The target, an R3H domain protein from Candidatus Woesebacteria: MTEEKVTVKLENFLEEYFKLIELEVTFNVVEEVEVVKVNLKTDGDVAGLLIGAKGKNIYSFQRLLNIIFNREEGQKNIVVNVDDWREKEEDRLEELARKTADHVKETGQPQNLYNLSASQRRIIHTFLAEFEGIKTESQGEGDERFLVVSAS

The starting nanobody: QVQLQESGGGLVQAGGSLRLSCAASGSGVRIIDAGWYRQAPGKEREFVAGITELGRTVYADSVKGRFTISRDNAKNTVYLQMNSLKPEDTAVYYCAVGTDDDDDESPEPNPDDGYWGQGTQVTVSS

Co-folded model of the target and the binder:
Amino acid sequence: MTEEKVTVKLENFLEEYFKLIELEVTFNVVEEVEVVKVNLKTDGDVAGLLIGAKGKNIYSFQRLLNIIFNREEGQKNIVVNVDDWREKEEDRLEELARKTADHVKETGQPQNLYNLSASQRRIIHTFLAEFEGIKTESQGEGDERFLVVSAS
Amino acid sequence: QVQLQESGGGLVQAGGSLRLSCAASGSGVRIIDAGWYRQAPGKEREFVAGITELGRTVYADSVKGRFTISRDNAKNTVYLQMNSLKPEDTAVYYCAVGTDDDDDESPEPNPDDGYWGQGTQVTVSS
Repeated sequence: MTEEKVTVKLENFLEEYFKLIELEVTFNVVEEVEVVKVNLKTDGDVAGLLIGAKGKNIYSFQRLLNIIFNREEGQKNIVVNVDDWREKEEDRLEELARKTADHVKETGQPQNLYNLSASQRRIIHTFLAEFEGIKTESQGEGDERFLVVSAS
Repeated sequence: QVQLQESGGGLVQAGGSLRLSCAASGSGVRIIDAGWYRQAPGKEREFVAGITELGRTVYADSVKGRFTISRDNAKNTVYLQMNSLKPEDTAVYYCAVGTDDDDDESPEPNPDDGYWGQGTQVTVSS
């Protein structure tokens, strides 16, 4: 018996989901070699809602889709993007890391980076590994946690 | 919730190769980014290699050209291919992953959030 493709199941779900929450979102679902991509396109204000602070909404939505549709061994992971947000965010974090490292080297003074998710702090730490004489340390708790970048 | 399964460590002669694996499992959890760290006896844990969500890689100078980090999104797994191993590479190797569930613990050199593996011993004999 032939089962309906996961891409069709995803498309049907997404159509109903955005209809129910009354958001105007264009989407496509593309099966690639290693993943199934869900590409959402929308206007700027709605994009912000879909992404959420520090990307929390887009990642939670991605996890939900995988819980629902990626239940069997051998099924491909589902990756969600809103416009080109993932690419832009990685570029932004790299640029922030570079600017921060340059500033710390120039002034000798530590710099604190606020309003970053754990994932964003980890990515900045990764990019900062390219810089000699720079160290990082997260401080604070929960939502108040921040990244300290200093000369080492 | 999220579980990390490390494998691939062991004893190898200098000049040899090992491939470390770190597989993440858990309902609906996906790797966003990952890194490998190592700690030799009497030393602090140090960064070895990292890979971002979009596949960009960063390496410590001591392993550039010899080690390659990669991942397989379909298997939710991160790899470290270690070639031309030296006795100085002897350490416990830890994988650290970030996931799309950022409510959990984070691993870094100064661990913040994310998930750490239990560590796997790599021993390089001369």

The site was largely helical, with neighbouring strands and loops. The binder's CDR1 reached the target's Tyr59, Asn77 and Arg122, while CDR2 lay against target Arg86, Glu90, Glu94 and Phe127. CDR3 met the target's Gln62, Arg63 and His125. Residues are numbered sequentially along each chain, not by an antibody scheme. All structures and binding effects here are model predictions, and experiments might show otherwise.

The first round combined G50S and T99E, which were predicted to impair binding severely. Binder position 50 only grazed the target's Thr126 before and after, and position 99 had no steady partner. Nearby CDR2 contacts with target Glu90, Phe127 and Glu130 were lost, so the harm may have been indirect. The starting design was kept.

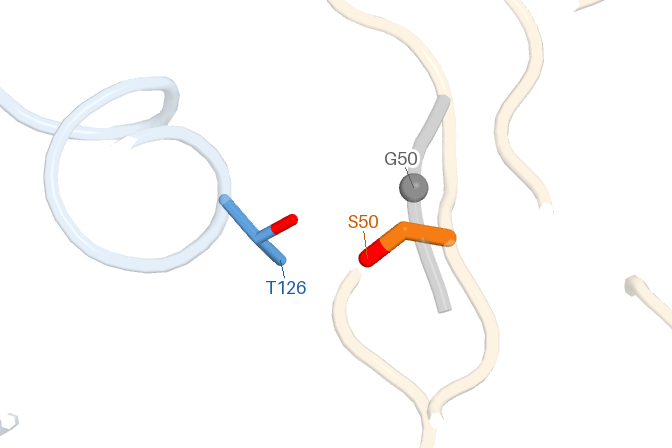
G50S beside target Thr126, with the old side chain gray, the new one orange and target residues blue. The close-ups each come from a single predicted structure, whose polar contacts are dashed; the text counts only contacts that most of the models share.

R30N with P107G came out ahead in the prediction and became the best design so far. In CDR1, Arg30 had hydrogen-bonded to the target's Asn66 and Asn77. The shorter Asn30 kept the Asn77 bond and added one to the backbone of target Ile78, suggesting that a compact amide suited this polar spot. Binder position 107 hardly met the target either way, though its share of the gain was not isolated.

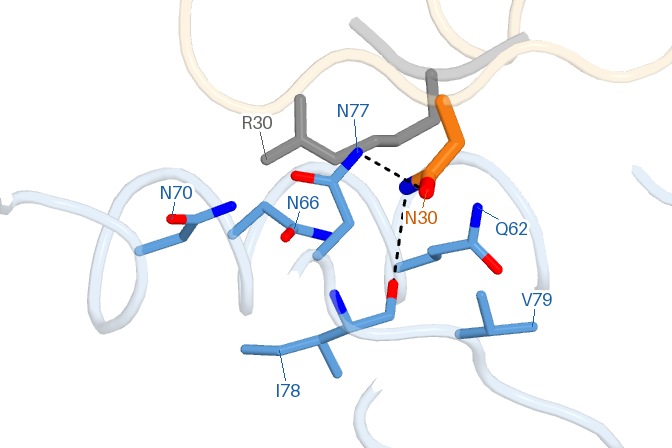
R30N among target Asn66, Asn70, Asn77 and Ile78.

N30G and I32L together were expected to give a weaker binder and were dropped. Leu32 rested on the target's Tyr59 as Ile32 had. Gly30, lacking a side chain, gave up the hydrogen bonds to target Asn77 and Ile78, the likelier source of the loss.

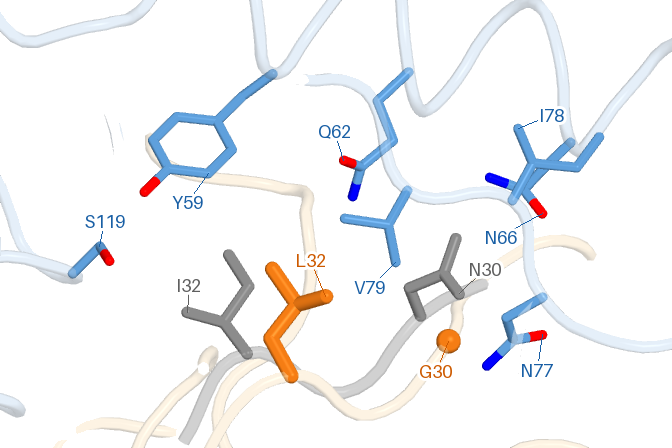
N30G and I32L near target Tyr59, Asn77 and Ile78.

E105S left predicted binding about the same and was not adopted. In CDR3, Glu105 had only brushed the target's Gly142 and Ser105 found no steady partner, so this charge seemed dispensable.

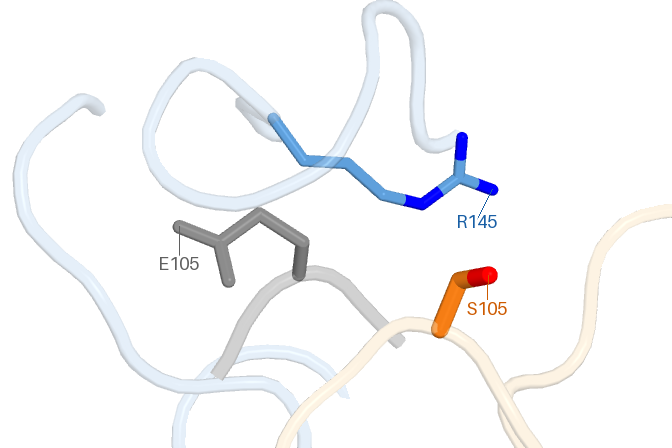
E105S near target Arg145, with the old binder laid onto the new pose.

Pairing D104E with E105D also made no clear difference in the prediction, and neither was kept. Binder residue 104 traded a salt bridge with the target's Lys56 for one with Arg121, while residue 105 stayed at the margin. One ion pair apparently substituted for another.

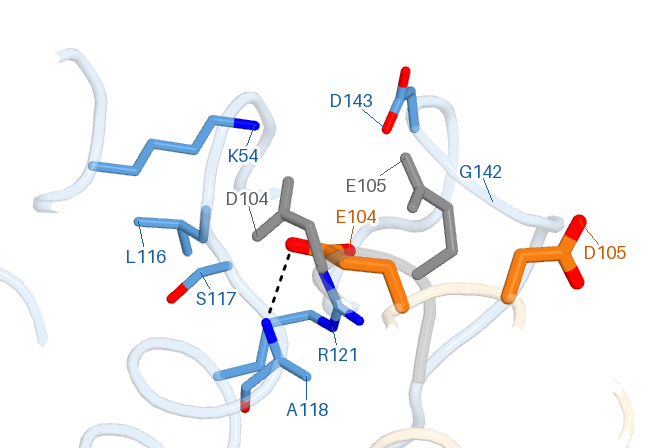
D104E and E105D near target Lys54, Arg121 and Gly142.

With D101G and E108L, the nanobody was predicted to bind more weakly, and both were discarded. Asp101 had formed a salt bridge with the target's Arg63, and Glu108 had bonded to target Arg121 and Ser138. Neither glycine nor leucine can supply such charge pairing, and either loss could have mattered.

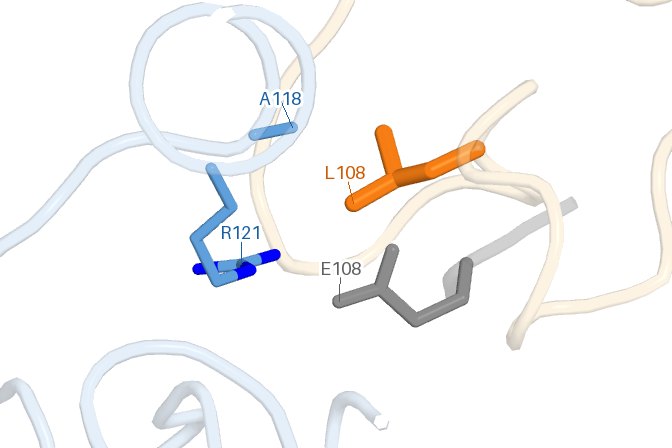
E108L near target Ala118 and Arg121, with the old binder laid onto the new pose.

D33R with D103Y came out far behind in the prediction and was rejected. The binder's Asp33 had paired with the target's Arg122, so Arg33 replaced a salt bridge with neighbouring positive charges, a plausible cause. Binder position 103 only skimmed target Ala118 in both forms.

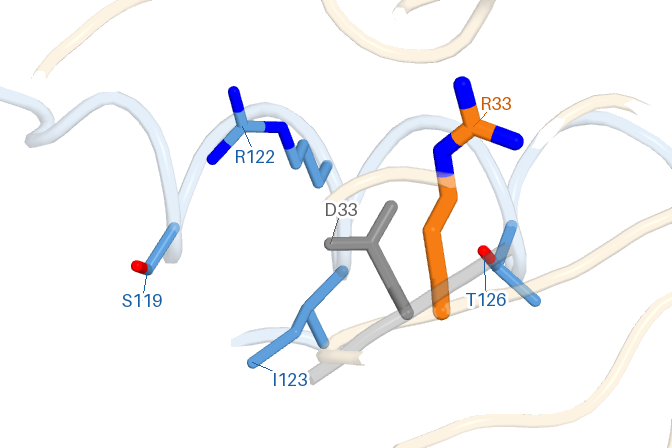
D33R beside target Ser119, Arg122 and Ile123.

D104E alone had little effect on predicted binding and was left out. The longer acid again moved from target Lys56 to Arg121, and hydrogen-bonded to the backbone of target Ala118. It also approached the target's Asp143, whose like charge may have offset any benefit.

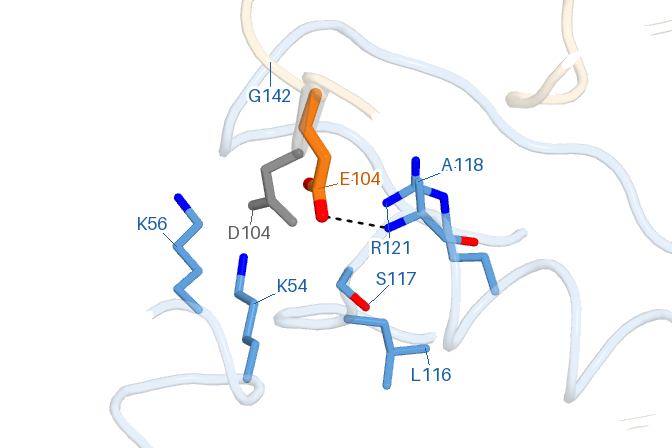
D104E among target Lys56, Ala118 and Arg121.

The single mutation D112F was predicted to improve binding and joined the best design so far. In CDR3, Asp112 had made no steady contact, whereas Phe112 lay against the target's Arg122. An aromatic ring can cover an arginine's flat, charged end or its aliphatic stem, which probably outweighed the few CDR1 contacts lost.

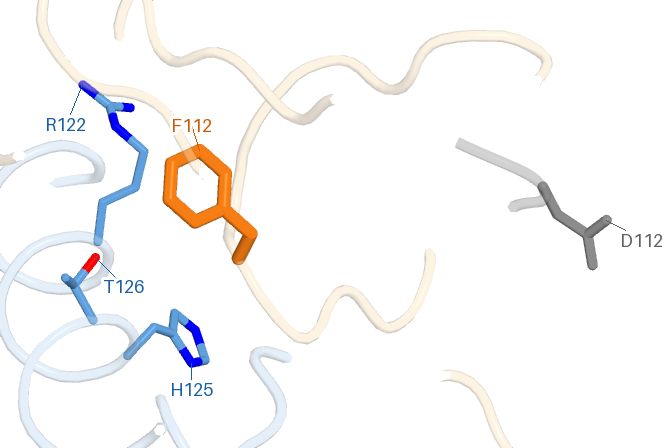
D112F near target Arg122, His125 and Thr126, with the old binder laid onto the new pose.

R56G plus D104N came out behind in the prediction and was set aside. In CDR2, Arg56 had bridged to the target's acidic Glu90, Asp91 and Glu94 and leaned on Phe127. The binder's Asp104 had by now paired with target Arg145. Neither replacement held a steady contact, so lost charge pairing at either place could explain the result.

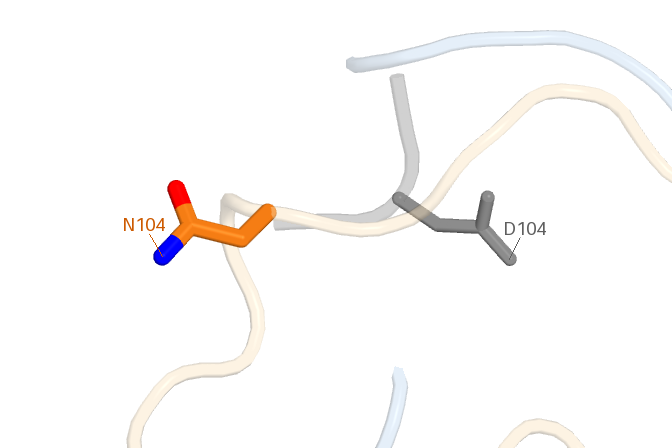
D104N, with the old binder laid onto the new pose and no target residue close enough to draw.

R56Y and F112N were expected to make a much weaker binder and were not retained. They removed both the positive charge facing the target's acidic patch and the ring against target Arg122. The variant could not be placed reliably on the target, so its new contacts were unknown.

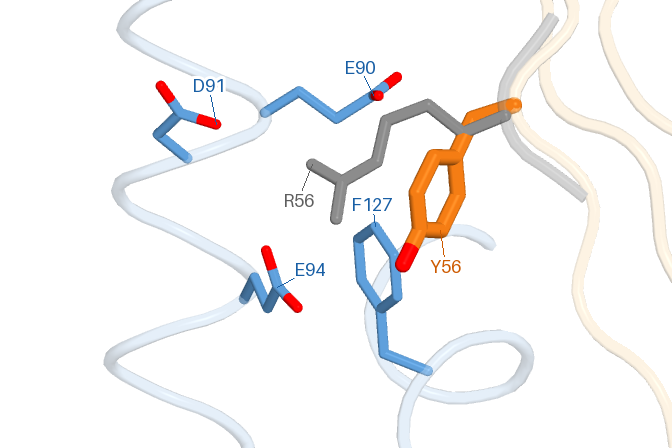
R56Y near target Glu90, Asp91, Glu94 and Phe127, with the variant laid onto the earlier design's pose.

Predicted binding hardly moved with Y59I, and the binder kept its tyrosine. This CDR2 residue had only just reached the target's Glu130, and isoleucine made no lasting contact, so little seemed to be at stake.

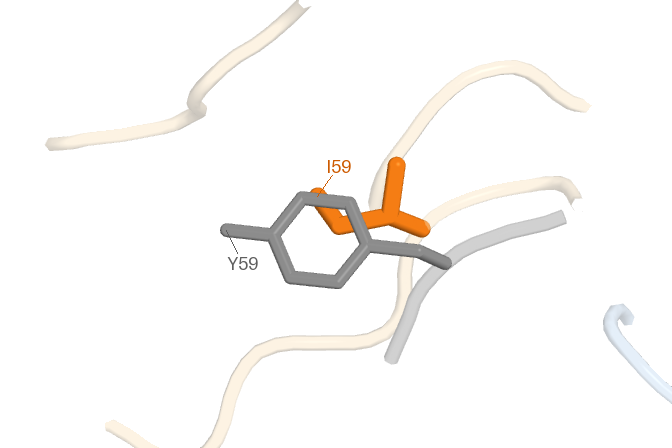
Y59I, with no target residue close enough to draw.

The next round combined N30S, G50Y, D100Y and D102E, and was predicted to impair binding, so none went forward. Ser30 largely let go of the target's Asn77, and Tyr100 exchanged a salt bridge with target Arg63 for a hydrogen bond to Gln62. Tyr50 settled on target Thr126 and Glu102 bonded to the backbone of target Ala118, but neighbouring CDR2 packing was lost. The new contacts apparently did not cover the losses.

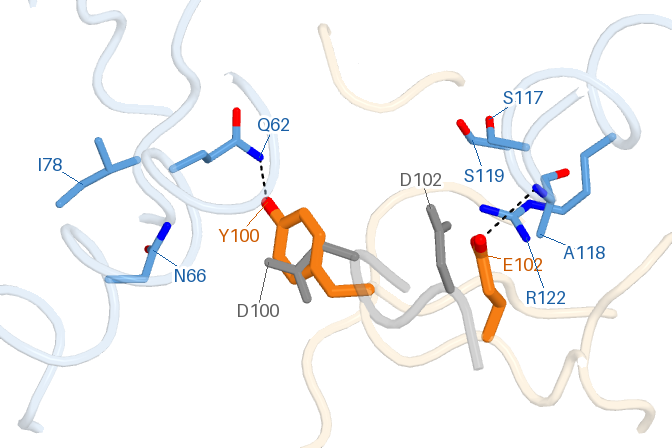
D102E and D100Y near target Gln62, Ala118 and Arg122.

D100E came out level in the prediction and was not taken up. The longer CDR3 side chain lost the salt bridge with target Arg63 but hydrogen-bonded to Gln62 and lay against the target's Tyr59, seemingly an even trade.

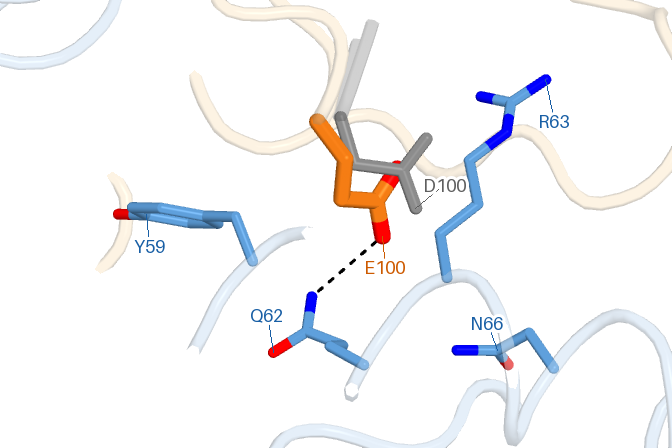
D100E among target Tyr59, Gln62 and Arg63.

N110G likewise left expected binding much as it was, and the best design so far stood. Binder residue 110 bonded to the target's Ser138 backbone to backbone, which glycine could do just as asparagine had.

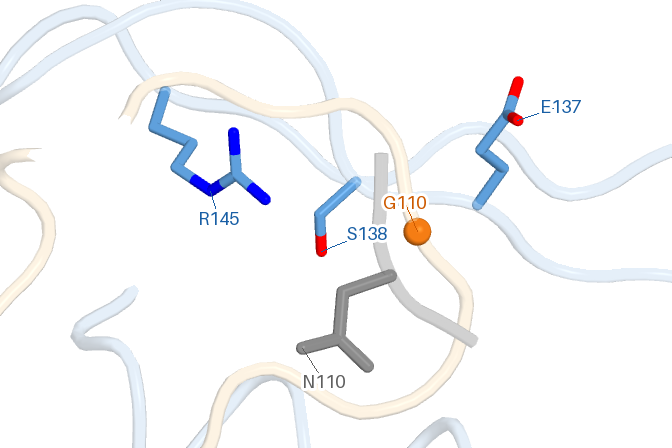
N110G beside target Glu137, Ser138 and Arg145.

A variant carrying I32L, D33E, D100E and N110G was predicted to bind more tightly and became the best design so far. Glu33 kept the salt bridge to target Arg122 and also reached Ser119 and Ile123. Leu32 rested on target Tyr59, which Ile32 had ceased to do. Glu100 and Gly110 behaved much as they had alone, when each was neutral. That pointed toward the CDR1 pair, though the mutations may have depended on one another.

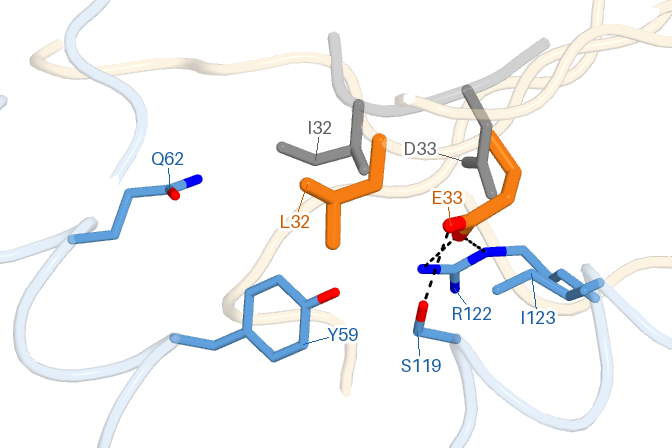
D33E and I32L near target Tyr59, Ser119, Arg122 and Ile123.

Together, G28R, N30K, G110N and F112L were predicted to impair binding sharply and were rejected. Binder residues 27 and 28 lost their backbone bonds to target Arg63, Lys30 no longer hydrogen-bonded to target Asn77, and Asn110 let go of target Ser138. Leu112 still touched the target's Arg122, though without a ring. No one mutation could be blamed.

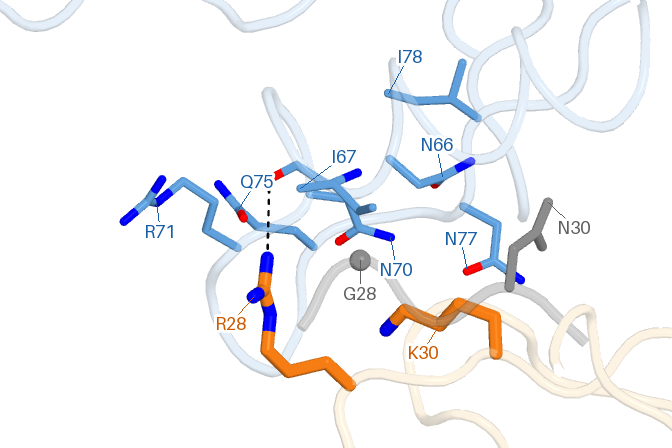
N30K and G28R near target Asn66, Arg71 and Asn77.

N30R, E33D, V58T and E100P fell far behind in the prediction and were also dropped. Arg30 lacked the hydrogen bond to target Asn77, and Asp33 kept its salt bridge but fell short of target Ser119 and Ile123. Thr58 lost contact with target Phe127, while Pro100 traded target Tyr59 and Gln62 for a backbone bond to Arg63. Several losses probably added up.

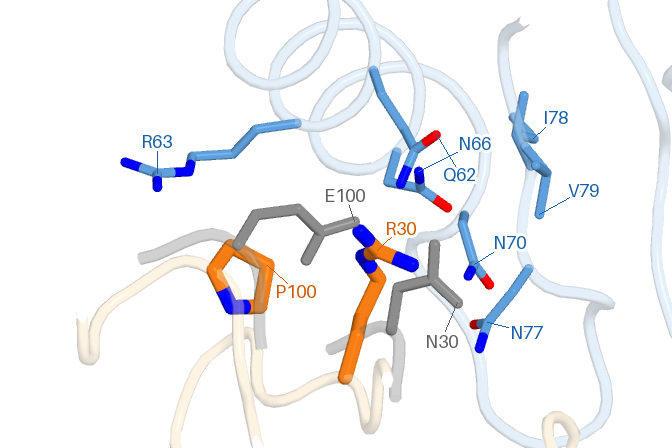
N30R and E100P near target Gln62, Arg63, Asn66 and Asn77.

The best design overall carried R30N, I32L, D33E, D100E, P107G, N110G and D112F. It had a confidently modelled interface and was expected to be a much stronger binder than the start.

Its sequence: QVQLQESGGGLVQAGGSLRLSCAASGSGVNILEAGWYRQAPGKEREFVAGITELGRTVYADSVKGRFTISRDNAKNTVYLQMNSLKPEDTAVYYCAVGTEDDDDESGEPGPFDGYWGQGTQVTVSS

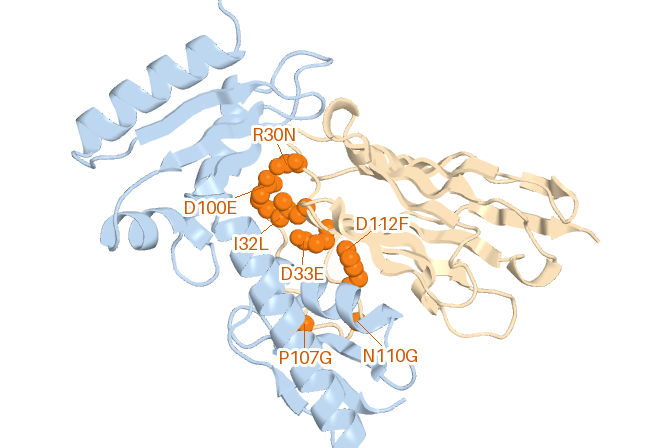
The final complex, with the target pale blue, the binder pale orange and side chains that differ from the start as orange spheres.

The predictions favored a binder that engaged the target's Arg122 with both an acid at position 33, glutamate in the best design, and an aromatic ring at 112. Phe112 was the only gain traced to a single mutation. Combined mutations further suggested Asn30 for hydrogen bonding to target Asn77, a hydrophobic residue 32 against target Tyr59, and Arg56 opposite the target's Glu90, Asp91 and Glu94. They also supported keeping CDR3 acids such as Asp101 and Asp104 near the target's Arg63, Arg121 and Arg145.

Binder positions 59 and 105 tolerated the changes tried, and 100 and 104 accepted either acid. The predictions argued against a positive charge at binder position 33, removing side chains that formed salt bridges, and replacing Asn30 or Phe112. Both variants that enlarged the binder's Gly50 also fell behind, although other mutations accompanied each.